# Fitting a nanobody to an anti-sigma factor antagonist

How do we cover a surface that mixes greasy side chains with charged groups and exposed backbone? Burying hydrocarbon pays, but a polar group stripped of its water needs a new partner. That is the problem posed by this site on an anti-sigma factor antagonist from Cyanobacteriota. Every structure and binding outcome here comes from computation, not experiment.

Our target: MSCFLITNILLRSIRGFGPITELQRLTVSLRGGFERKKGCLVFYFTGQLDAYSEKQFTDFVNDVLSSNKLPIVLDLTKIDFIDSSGLGAMVHSAKKCKKDKRSFVVVGNPRVIQTIKLVRLEDFLHVAADLNAALTQLAA

Our starting nanobody, numbered sequentially along the chain: EVQLVESGGGLVQPGRSLTLSCAASGFEVTFWIMGWYRQAPGKQRELVAAIALRRTYYADSVKGRFTISRDNAKNSIYLQMNSLRPEDTALYYCAARSFVTGTTYWGQGTQVTVSS

At the outset, binder F31, L53, F99 and V100 gather around target F34. Binder E28 and R55 form salt bridges with target R36 and D63, respectively. We compare each design with the parent sequence, meaning the best one so far.

## 1. W32->Y

We begin in CDR1, where W32->Y is computed to be unfavorable. Neither ring holds a steady contact with the target, and binder L47 even picks up target I14, so the contacts don't explain the loss. We keep tryptophan.

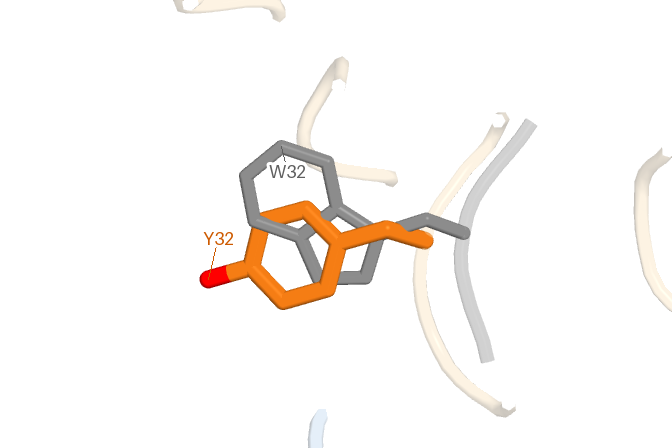
W32->Y, with the old side chain gray and the new one orange; target residues, blue in other close-ups, are too distant to appear. The close-ups each come from a single predicted structure, whose polar contacts are dashed; some don't hold up in repeat predictions, and the text doesn't count them.

## 2. A52->L

In CDR2, A52->L brings a large predicted loss. Alanine rests against target I6, whereas with leucine the binder has no reliably modelled position. Perhaps there is room here for a methyl group and little more. Alanine stays.

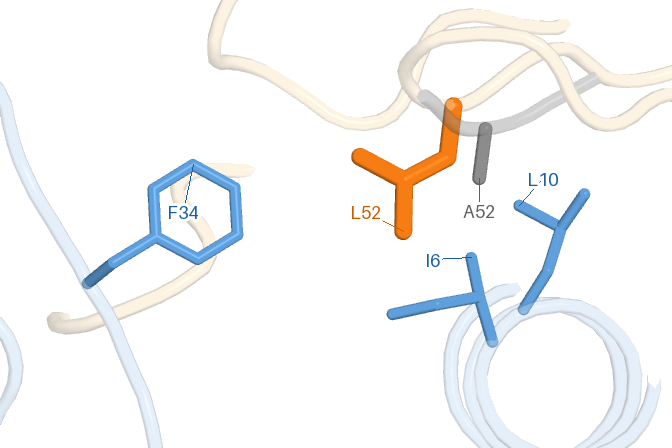
A52->L beside target I6, L10 and F34.

## 3. I33->F

Back in CDR1, I33->F is a predicted loss. Isoleucine touches target L10, and phenylalanine reaches I14 as well. The binder shifts, its R97 gaining a hydrogen bond to the target S13 backbone while its A52 leaves target I6. The ring may force a poorer overall fit despite the added contacts, and we retain isoleucine.

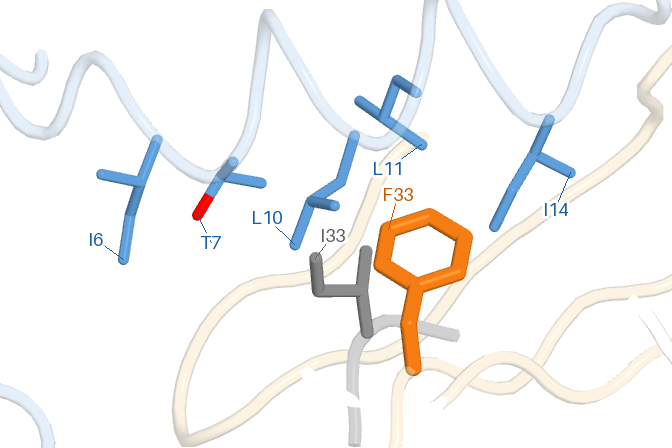
I33->F among target I6, T7, L10, L11 and I14.

## 4. A50->S

Adding a hydroxyl in CDR2 with A50->S is computed to be about neutral. Alanine has no steady partner here; serine meets target L11, while binder A52 loses target I6. These changes may simply cancel, and the parent sequence stands.

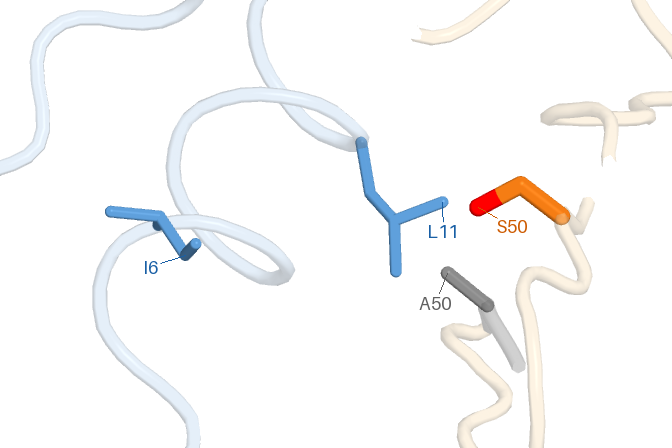
A50->S with target I6 and L11.

## 5. R55->S

R55->S, also in CDR2, makes little predicted difference. Arginine's contact with target S2 and salt bridge to D63 give way to a hydrogen bond with target T7. As the binder moves, its I33 meets target I14, Y57 meets target L11 and R97 bonds to the target S13 backbone, though A52 leaves target I6. The new contacts plausibly offset the missing bridge. We stay with arginine.

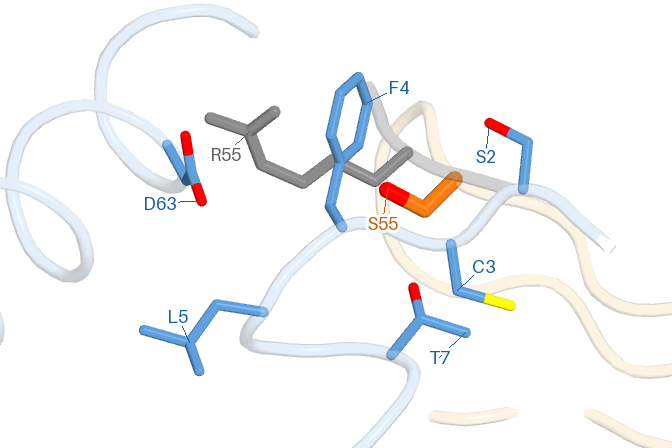
R55->S near target S2, F4, T7 and D63.

## 6. R54->T

Next door, R54->T leaves the prediction essentially unchanged. Arginine lies against target S66 and S67 and hydrogen-bonds to the S66 backbone; threonine only grazes that area. Binder A52 loses target I6, but I33 and L47 reach target I14, and binder Y37 bonds to its backbone, perhaps compensating. The edit is not kept.

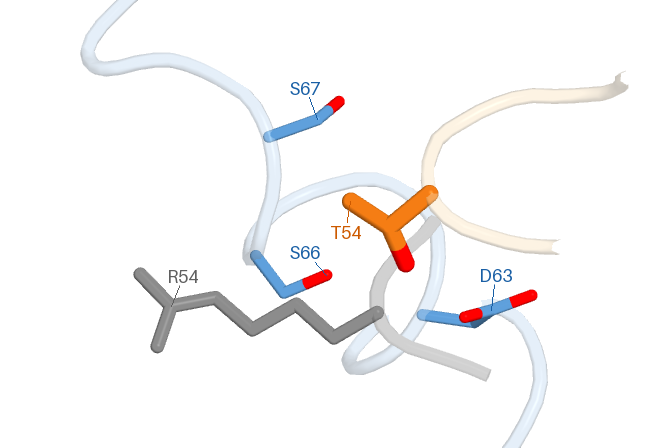
R54->T alongside target D63, S66 and S67.

## 7. R55->L

R55->L is computed to be unfavorable. Leucine trades target S2 and the D63 salt bridge for packing against T7 and L10, and the binder shifts, taking A52 off target I6. Recall that serine also gives up the bridge, but makes a hydrogen bond. Leucine's side chain cannot, which may be the difference. Arginine remains.

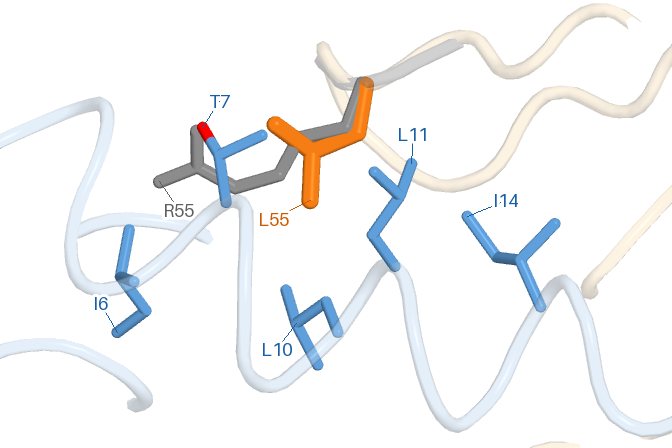
R55->L near target T7 and L10, with the old binder laid onto the new pose.

## 8. F31->W

In CDR1, F31->W delivers a predicted gain. Phenylalanine contacts target F34, R36, L41 and L70; tryptophan keeps them all and extends to N68. Binder F99 also meets target F60. The broader indole probably covers this largely hydrophobic patch more fully. W31 enters the parent sequence.

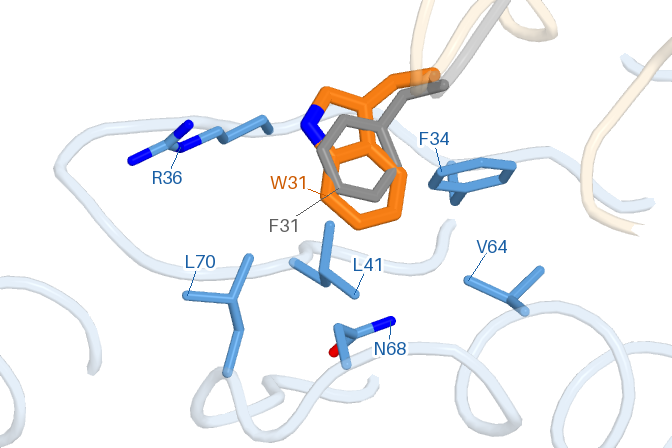
F31->W amid target F34, R36, L41, N68 and L70.

## 9. L53->K

With L53->K in CDR2, we see a large predicted loss. In the parent sequence, leucine nestles against target F34, D63 and V64; lysine yields no dependable model of the complex. Even with an aspartate nearby, burying a charge beside hydrophobic residues is likely costly. We keep leucine.

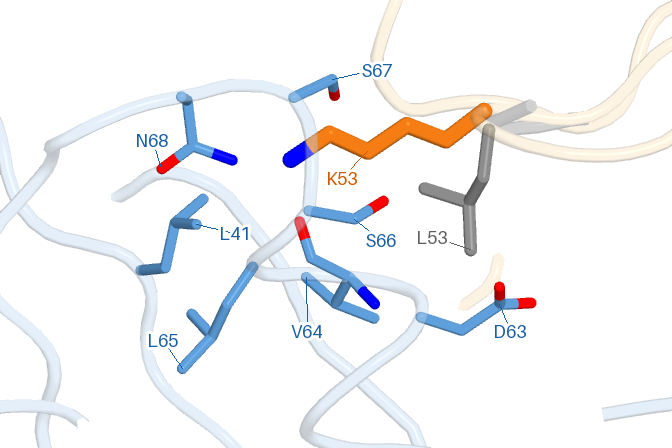
L53->K laid onto the earlier design's pose, near target L41, D63 and V64.

## 10. L53->I

The isomeric edit L53->I is computed to be unfavorable. Isoleucine retains target F34 and V64 but loses D63. Size and greasiness hardly change, so the placement of the branch seems to matter. The parent sequence holds.

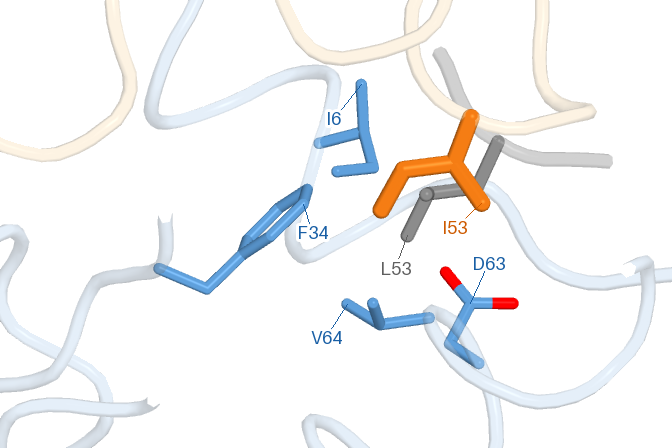
L53->I with target I6, F34, D63 and V64.

## 11. L53->N

L53->N is computed to be strongly unfavorable. Asparagine hydrogen-bonds to target D63 but abandons F34 and V64. The binder shifts, separating its A50 from target L10 and its F99 from target F60. The new bond apparently cannot replace hydrophobic packing, so leucine stays.

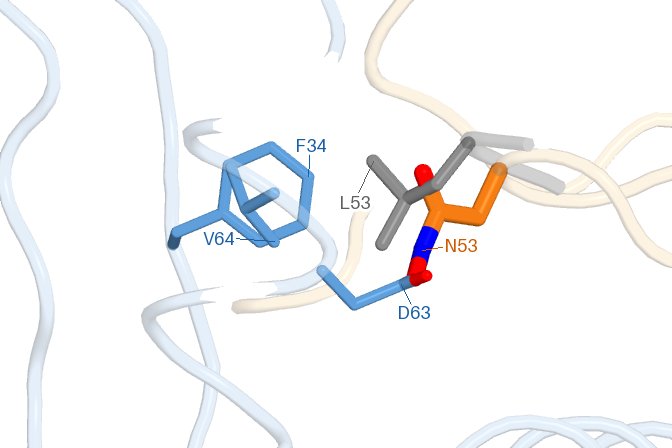
L53->N beside target F34, D63 and V64.

## 12. L53->F

For L53->F, the predicted loss is large. Phenylalanine touches target F34, D63 and V64, just as leucine does, while binder F99 loses target F60. That hardly explains the size of the loss; a bulky, flat ring may fit badly here. We discard the edit.

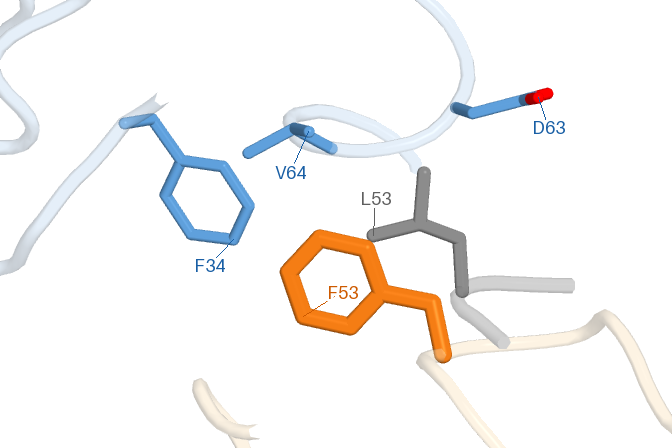
L53->F against target F34, D63 and V64.

## 13. T101->S

Over in CDR3, T101->S is computed to be roughly neutral. Threonine only brushes target I20, T21 and E22, and serine skims T21 and E22, so the missing methyl probably contributes little. Binder V100 gains target L23 as F99 loses target F60. The parent sequence is unchanged.

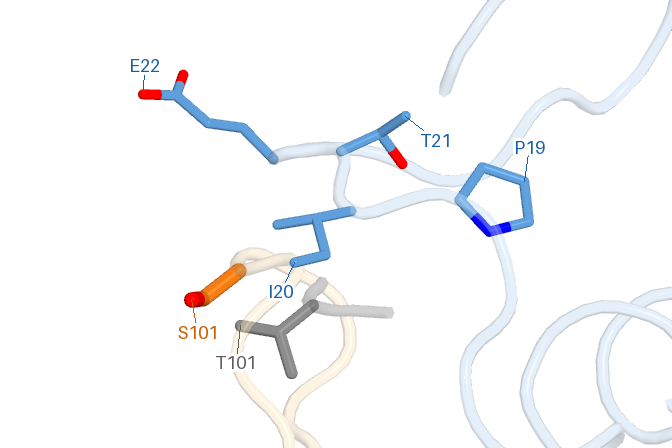
T101->S along target P19, I20, T21 and E22.

## 14. R55->Y

R55->Y gives neither a clear predicted gain nor a loss. Arginine now touches target S2, I6 and D63; tyrosine keeps I6 and D63, replacing the salt bridge with a hydrogen bond. Binder R97 bonds to the target S13 backbone, while binder A50, R54 and F99 lose target L10, S67 and F60, respectively. As with serine, an uncharged polar contact seems sufficient. Arginine carries forward.

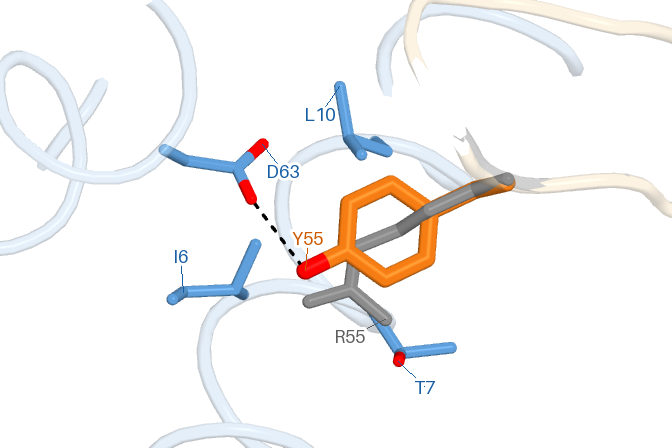
R55->Y near target I6 and D63, with the old binder laid onto the new pose.

## 15. W31->Y

W31->Y produces a predicted loss. Tyrosine holds target F34, R36 and L41 but lets go of N68 and L70. The binder moves, and its F99 leaves target F60. A smaller, more polar ring seems to cover this patch less well, so we keep tryptophan.

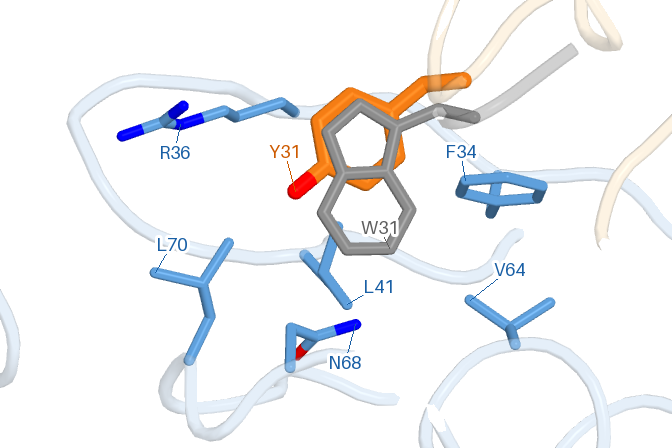
W31->Y among target F34, R36, L41, N68 and L70.

## 16. T101->P

T101->P is computed to be favorable. Where threonine makes only glancing contact, proline settles against target T21, E22 and L23. The binder shifts, its A50 gaining target I14 and its V100 losing target E35. Unlike threonine or serine, proline restricts the backbone with its ring, which may shape CDR3 to suit this target loop. We adopt it.

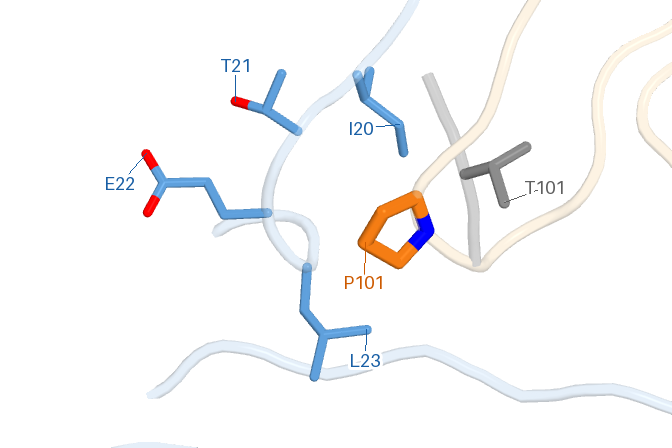
T101->P beside target I20, T21, E22 and L23, with the old binder laid onto the new pose.

## What this target wants

Our best design carries F31->W/T101->P, a large predicted gain over the start, with a confidently modelled interface.

Its sequence: EVQLVESGGGLVQPGRSLTLSCAASGFEVTWWIMGWYRQAPGKQRELVAAIALRRTYYADSVKGRFTISRDNAKNSIYLQMNSLRPEDTALYYCAARSFVPGTTYWGQGTQVTVSS

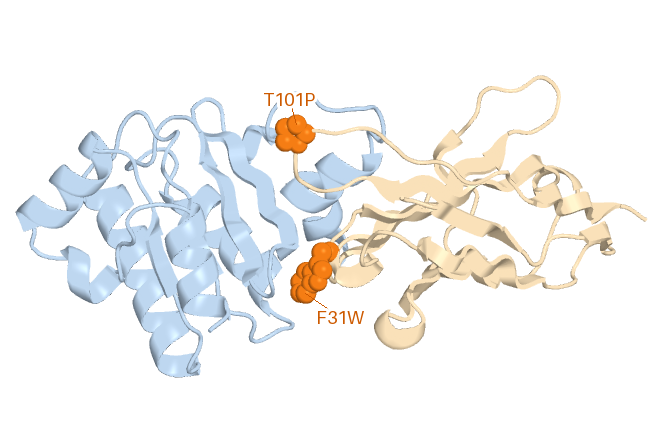
The final complex, target pale blue and binder pale orange, with the F31->W/T101->P side chains as orange spheres.

The predictions favor a hydrophobic cluster around target F34: a broad indole at binder position 31 and leucine at 53, joined by binder F99 and V100. Along the target loop, they favor proline at binder position 101, beside the backbone hydrogen bond from G102 to target I20.

In the final model, binder I33, L47, A50 and Y57 surround target I14, binder R97 bonds to the target backbone at S13 and G16, and binder E28 pairs with target R36, though most of these positions go untested. Binder R55 keeps its bridge to target D63, but hydrogen-bonding serine or tyrosine is predicted to do about as well.

On the binder, the predictions discourage extra bulk at 33 and 52, tyrosine at 31 or 32, and leucine at 55. At 53 they disfavor every replacement tried, whether charged, polar, aromatic or merely branched differently.